# A nanobody against a STAS domain, mutation by mutation

The target is a STAS domain-containing protein from Gammaproteobacteria, possibly just one domain of it: MSISVTEHKSQGIVEIAVLGSFDFSLFNDFRSAYEAYVGGEYENFIINIESVEYLDSAALGMLLSMKSALGDNAEIKIEGANGFIRNILMISRFDKRFTIA

The starting binder is a 120-residue nanobody: QVQLVESGGGMVQPGGSLRLSCAASGFTSNDDMNSWVRRAPGKGPEWVSDIIAGVGYIWYADSVKGRFTISRDNAKNTLYLQMNSLKPEDTALYYCARLDVTRGTVTLHWGQGTQVTVSS

This is the structural model for those sequences.
Amino acid sequence: MSISVTEHKSQGIVEIAVLGSFDFSLFNDFRSAYEAYVGGEYENFIINIESVEYLDSAALGMLLSMKSALGDNAEIKIEGANGFIRNILMISRFDKRFTIA
Amino acid sequence: QVQLVESGGGMVQPGGSLRLSCAASGFTSNDDMNSWVRRAPGKGPEWVSDIIAGVGYIWYADSVKGRFTISRDNAKNTLYLQMNSLKPEDTALYYCARLDVTRGTVTLHWGQGTQVTVSS
Repeated sequence: MSISVTEHKSQGIVEIAVLGSFDFSLFNDFRSAYEAYVGGEYENFIINIESVEYLDSAALGMLLSMKSALGDNAEIKIEGANGFIRNILMISRFDKRFTIA
Repeated sequence: QVQLVESGGGMVQPGGSLRLSCAASGFTSNDDMNSWVRRAPGKGPEWVSDIIAGVGYIWYADSVKGRFTISRDNAKNTLYLQMNSLKPEDTALYYCARLDVTRGTVTLHWGQGTQVTVSS
């Protein structure tokens, strides 16, 4: 399973972990993972990509679609980016839309 | 060889319209993030709009929302920016940019820019 969802109910956080390559092949699975929380009570989300070695422009679009669907009040933190992925995120100005840890 | 070539700039009066085009060639993916970026005199780059057509994502800076429309013709591999209700503060050199992410590399490609001047 390339995507897992963990609810940290006492903290009000939903964590979505991605394993392997973060690319368009995960589009439906990634959408299903966050879609359950659209319009819901959770306002804090973690995208854990510590096990991701590669992502592409489609993955960037999937992250941006998640932010759009959850709304401006959702706080989304991206954790565990390796140096290459962190560079992609910064070049694409993701620090303006997400918290990059 | 990848290439981005902008066109459609020019001089217009306030309230006017222009349509910018960016012809792309040599790229292997149609899912890249495409952007319009402008550089006004004495200022750093300002991202105006982004599109990732494959996933249906579009973004606009607050300064241009409701006035500018980004679009892409995949068959022609051409990016567009429709600019309506132009203001003097929109005066800038407008670049198209394309984020090319392949395994092991990331490159932000730029066109040469096309000048937009809005003055009465």

The site is mostly helical, with hydrophobic target residues such as F24, F27, L60, L64, I88 and I91, while loops supply Y54, D56 and R93. The nanobody meets it mainly through its CDR2 and CDR3 loops and nearby framework. Numbering is sequential along each chain, not an antibody scheme, and residues belong to the binder unless marked as the target's.

All structures and outcomes here come from computation, not measurement. Each round is compared with the baseline, the best design up to that point.

## The salt bridge and the CDR3 loop

Round 1 combines D50W and V106L. D50, in CDR2, forms a salt bridge with target R93, and V106, in CDR3, rests against target F84 and I88. The pair ranks far lower and is dropped. No reliable binding pose emerges. Losing the charge pair is a plausible cause, but the two mutations cannot be separated.

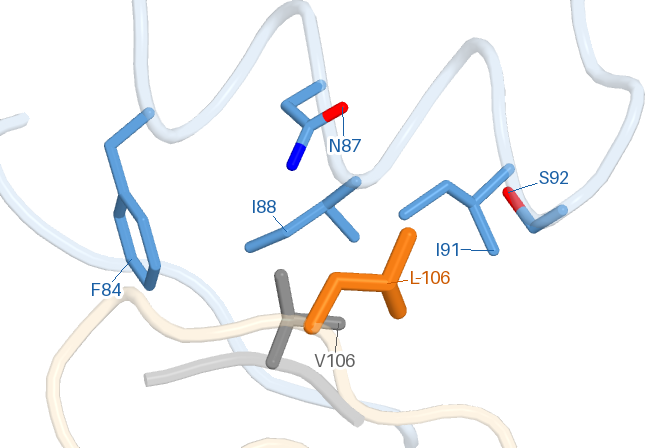
V106L, overlaid on the earlier pose near target F84, I88 and I91, with the old side chain gray, the new one orange and target residues blue. The close-ups each come from a single predicted structure, whose polar contacts are dashed; the text counts only contacts that most of the models share.

Round 2 makes G104H, at a CDR3 glycine that only grazes target F84. The mutation is predicted to be helpful and joins the baseline. Histidine touches target F84 just as lightly, so the contacts do not explain the gain.

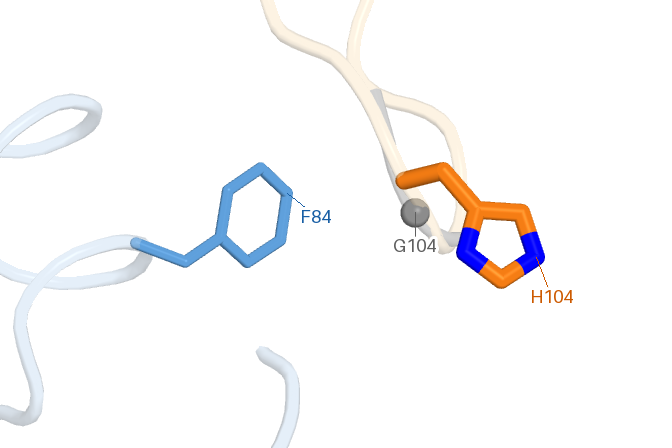
G104H beside target F84.

In round 3, T102S and T105S each remove a methyl group from CDR3. T102 brushes target Y54 and F84, and T105 brushes only the latter. This variant ranks higher, and both serines are carried forward. Their contacts are unchanged, leaving it unclear which one helps, or why.

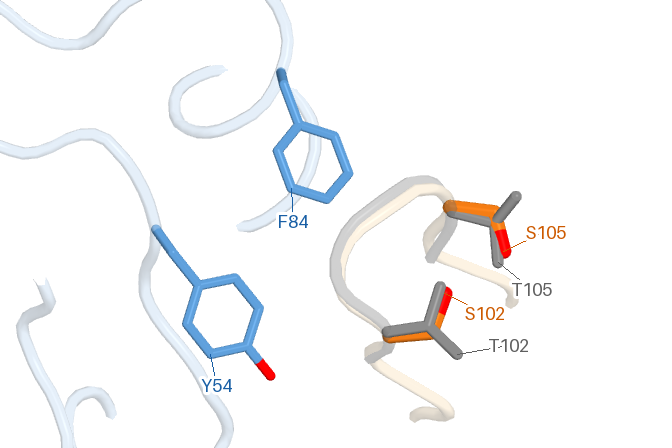
T102S and T105S with target Y54 and F84.

Round 4 tries L99H, at a CDR3 leucine in faint contact with target S57, L60, I91 and S92. The prediction is strongly harmful, and leucine stays. The variant cannot be placed on the target with confidence. Perhaps this partly hydrophobic space accommodates a polar ring poorly.

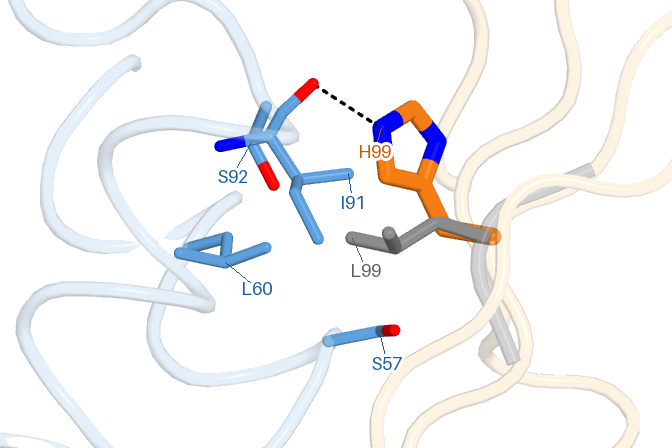
L99H among target S57, L60, I91 and S92.

Round 5 changes the same leucine with L99V and adds D50Y. In this baseline's model, D50 only just reaches target R93. The design ranks far lower and is set aside. With no dependable pose to inspect, the lost charge, the bulky tyrosine and the shorter side chain at 99 all remain suspects.

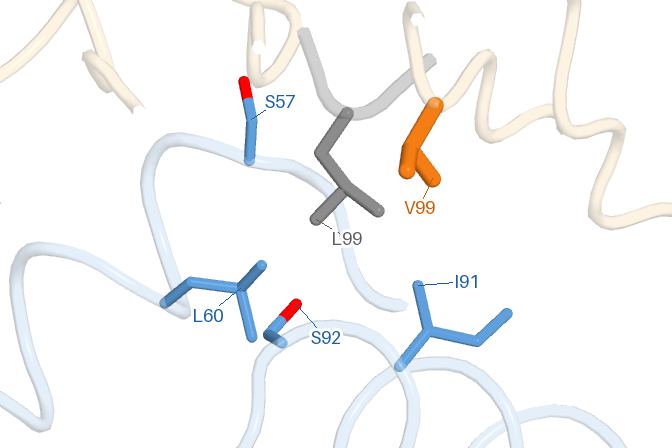
L99V with target S57, L60, I91 and S92.

Round 6 introduces V101I, where CDR3 lies against target Y54, D56 and I88. It ranks higher and becomes the baseline. Isoleucine keeps the same partners. It is branched like valine but one carbon larger, so it probably fills the space between them more snugly.

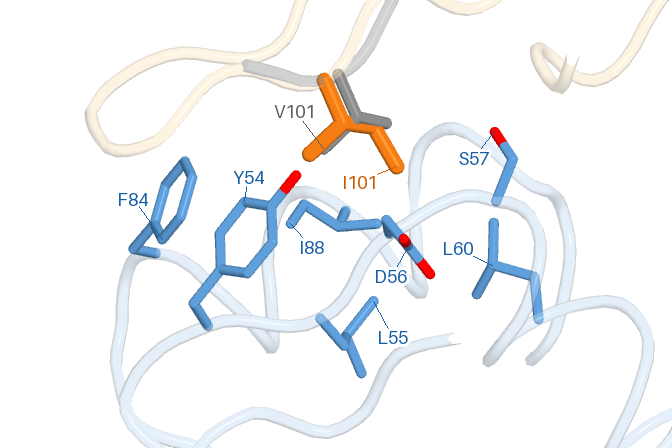
V101I and its surroundings, including target Y54, D56 and I88.

## CDR2 and the helical face

Round 7 pairs Y57R with H104S. Y57, in CDR2, leans on target L64, while H104 skims target F84. Together they are predicted to be very harmful, and neither is kept. No convincing pose is found. A charged arginine may be a poor substitute for a ring lying against leucine, though the loss of H104 could also contribute.

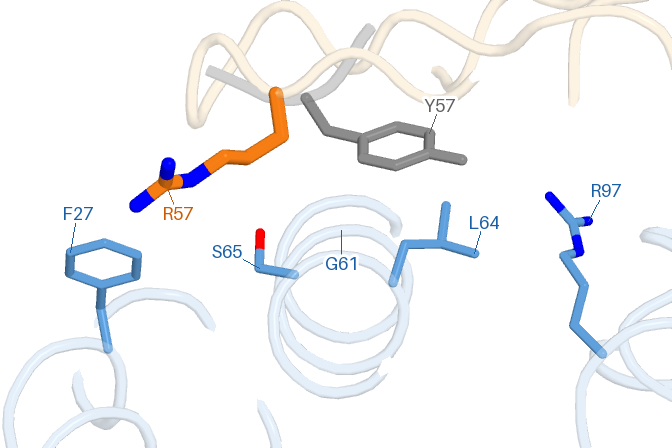
Y57R near target F27, G61, L64, S65 and R97.

Round 8 tests V55E. This CDR2 valine nestles against target F24, F27, A58 and G61. The variant falls far below the baseline and is discarded. Its pose is uncertain, but the likely problem is the cost of burying a carboxylate in a nonpolar patch that offers no compensating charge.

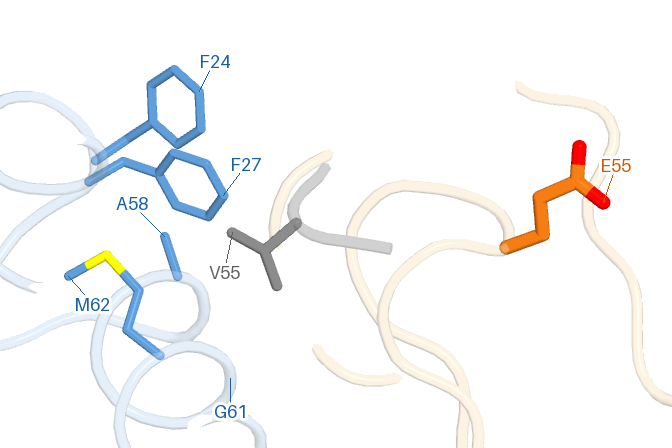
V55E, overlaid on the earlier pose, among target F24, F27, A58, G61 and M62.

Round 9 brings Y57I and S102V, replacing the ring on target L64 and a serine that lightly touches target Y54 and F84. The result ranks far lower, so the baseline stands. I57 sits against target G61 instead, and V102 has no steady partner.

Elsewhere, M33 loses its backbone hydrogen bond to target S57, D50 its salt bridge to target R93, and I52 its packing against target L60. New contacts form between M33 and target F94, W47 and target R97, and D50 and target L64. The pattern suggests that the whole nanobody shifts into a less favorable position.

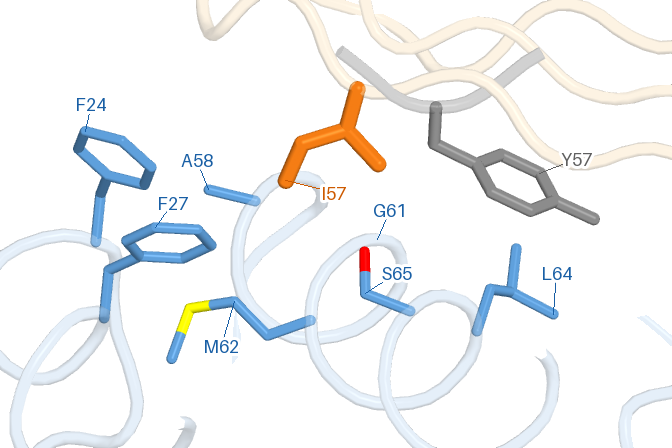
Y57I with nearby target residues, including F27, G61 and L64.

In round 10, Y57V alone replaces the tyrosine resting on target L64. It ranks lower and is not adopted. Valine also turns to target G61, and the same hydrogen bond, salt bridge and I52 packing disappear. M33 now meets target F94, I52 target G61, and W59 target L64. Tyrosine's long, flat side chain therefore seems to help hold the wider interface in register.

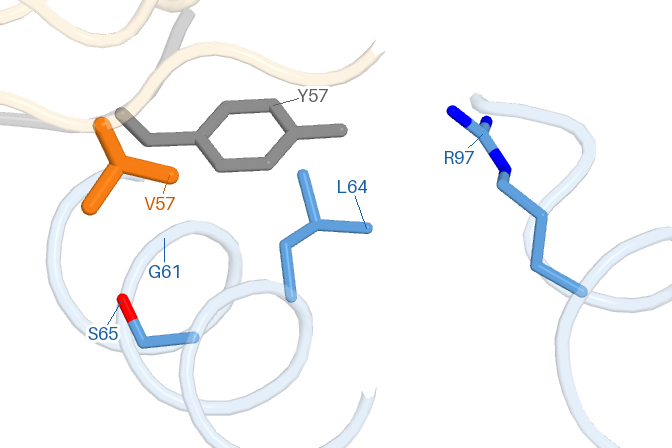
Y57V near target G61, L64, S65 and R97.

## CDR3 and its neighbors in CDR1 and CDR2

Round 11 makes V106F, at a valine that now contacts target I88 and I91. The mutation is predicted to be harmful, and valine remains. Phenylalanine keeps those partners and adds target F84 and N87, while L99 settles against target I91. The extra contacts do not explain the drop, although fitting in the ring might strain the loop.

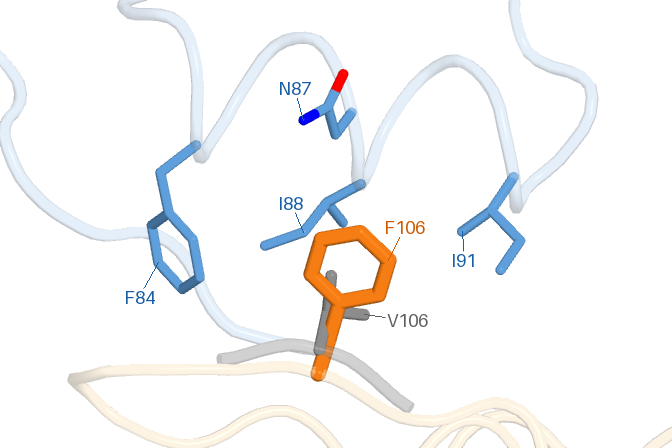
V106F against target F84, N87, I88 and I91.

Round 12 combines D50N, at the salt bridge to target R93, with L99F, at the leucine bordering target S57, L60, I91 and S92. Ranking far lower, the pair is dropped. There is no trustworthy pose. Asparagine keeps aspartate's size but lacks its charge, and phenylalanine may crowd a space suited to leucine, so either could be responsible.

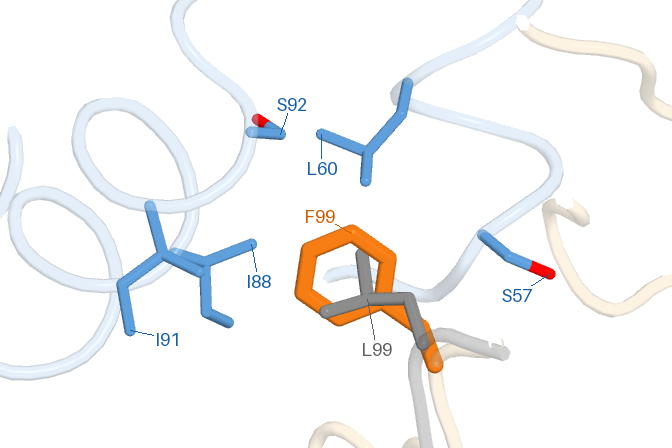
L99F among target S57, L60, I88, I91 and S92.

Round 13 tries D31N in CDR1 together with H104R. D31 makes glancing contact with target S57, as H104 does with target F84. The variant ranks lower and is not kept. N31 now presses against target A58, and R104 still only grazes target F84. These contacts offer no clear reason, though both mutations make the binder more positive.

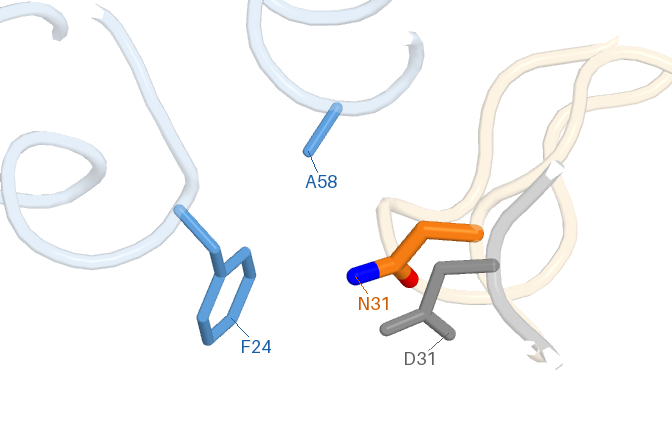
D31N near target F24 and A58.

Round 14 pairs H104R with S102T. Both old residues brush target F84, and S102 also brushes target Y54. The combination is predicted to be harmless, ranking about level, and the baseline is unchanged. The light contacts persist, and V106 gains one with target N87. This tolerance casts suspicion on D31N in the previous round, without isolating it.

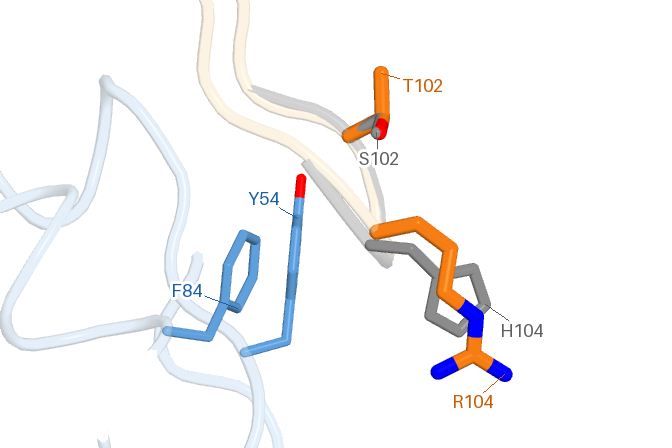
S102T and H104R beside target Y54 and F84.

Round 15 introduces I101S and R103Y. I101 fits against target Y54, D56 and I88, while R103 lies along target Y54 and hydrogen-bonds to target S21. The design ranks far lower and is rejected. No pose is well supported. Serine probably gives up hydrophobic packing, and tyrosine may not reproduce arginine's hydrogen bond.

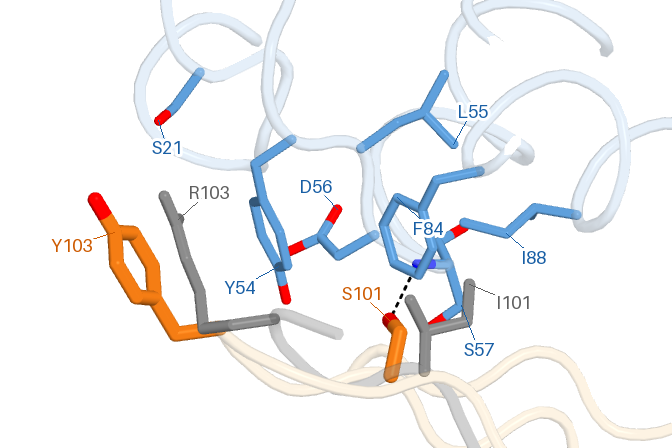
I101S and R103Y with target residues including S21, Y54, D56 and I88.

In round 16, D50V replaces the charged partner of target R93, and S105Y replaces a serine at the edge of target F84. The predicted effect is very harmful, so both are left behind. V50 has no stable target contact, whereas Y105 keeps the faint one. The missing salt bridge is the likelier cause, though the tyrosine is not ruled out.

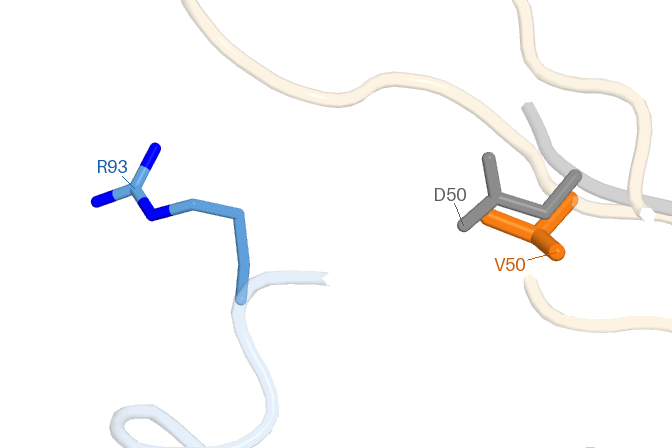
D50V beside target R93.

Round 17 makes I101Y and R103L, changing the isoleucine against target Y54, D56 and I88 and the arginine that reaches target S21 and Y54. This variant ranks far below the baseline, which is retained. Its placement is unresolved. Tyrosine may be too large at 101, and leucine's side chain cannot form a hydrogen bond, but their separate effects are unknown.

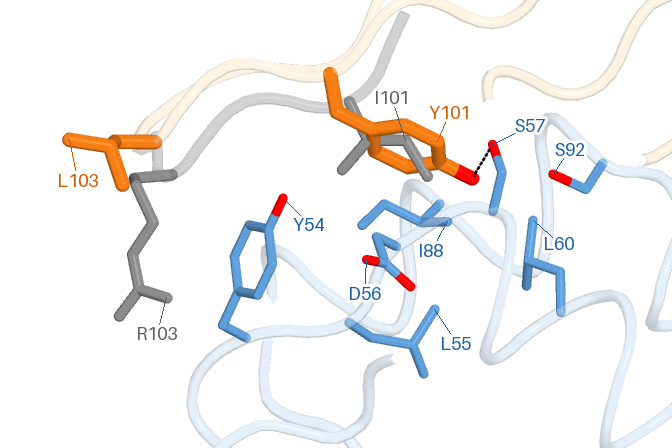
I101Y and R103L with target residues including Y54, D56 and I88.

## The whole interface

The best design carries V101I, T102S, G104H and T105S, and ranks far higher than the start, with a confidently predicted interface: QVQLVESGGGMVQPGGSLRLSCAASGFTSNDDMNSWVRRAPGKGPEWVSDIIAGVGYIWYADSVKGRFTISRDNAKNTLYLQMNSLKPEDTALYYCARLDISRHSVTLHWGQGTQVTVSS

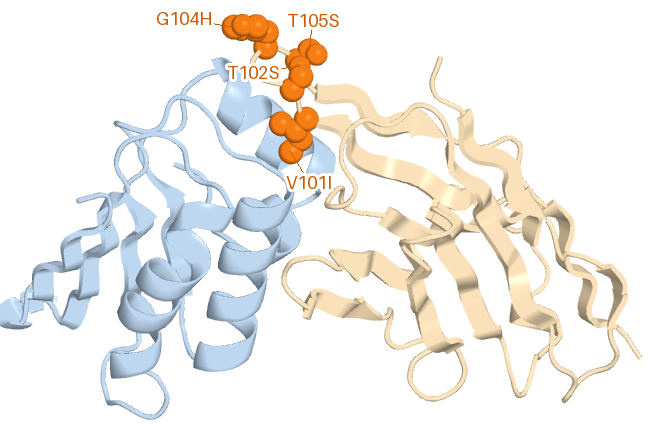
The final complex, with the target pale blue, the binder pale orange and the side chains changed by V101I, T102S, G104H and T105S as orange spheres.

In CDR2, the predictions favor a small hydrophobic residue at 55 against target F24 and F27, and tyrosine at 57 against target L64. They also point to aspartate at 50 opposite target R93, although every replacement there comes with a second mutation. W47, I52, W59 and L108 supply further modelled packing, and M33 a backbone hydrogen bond, but these positions are untested.

In CDR3, the favored side chains are aliphatic and closely sized: leucine at 99, isoleucine at 101 and valine at 106, facing the surface around target I88 and I91. Arginine at 103 appears to suit target S21 and Y54, on the evidence of paired mutations. Positions 102, 104 and 105 touch lightly and allow some variation, with serine, histidine and serine a favored set.

The predictions argue against a negative charge at 55, a short branched residue at 57, histidine at 99, a bulky ring at 106 and loss of the acid at 50, and they give no reason to seek extra contacts for their own sake.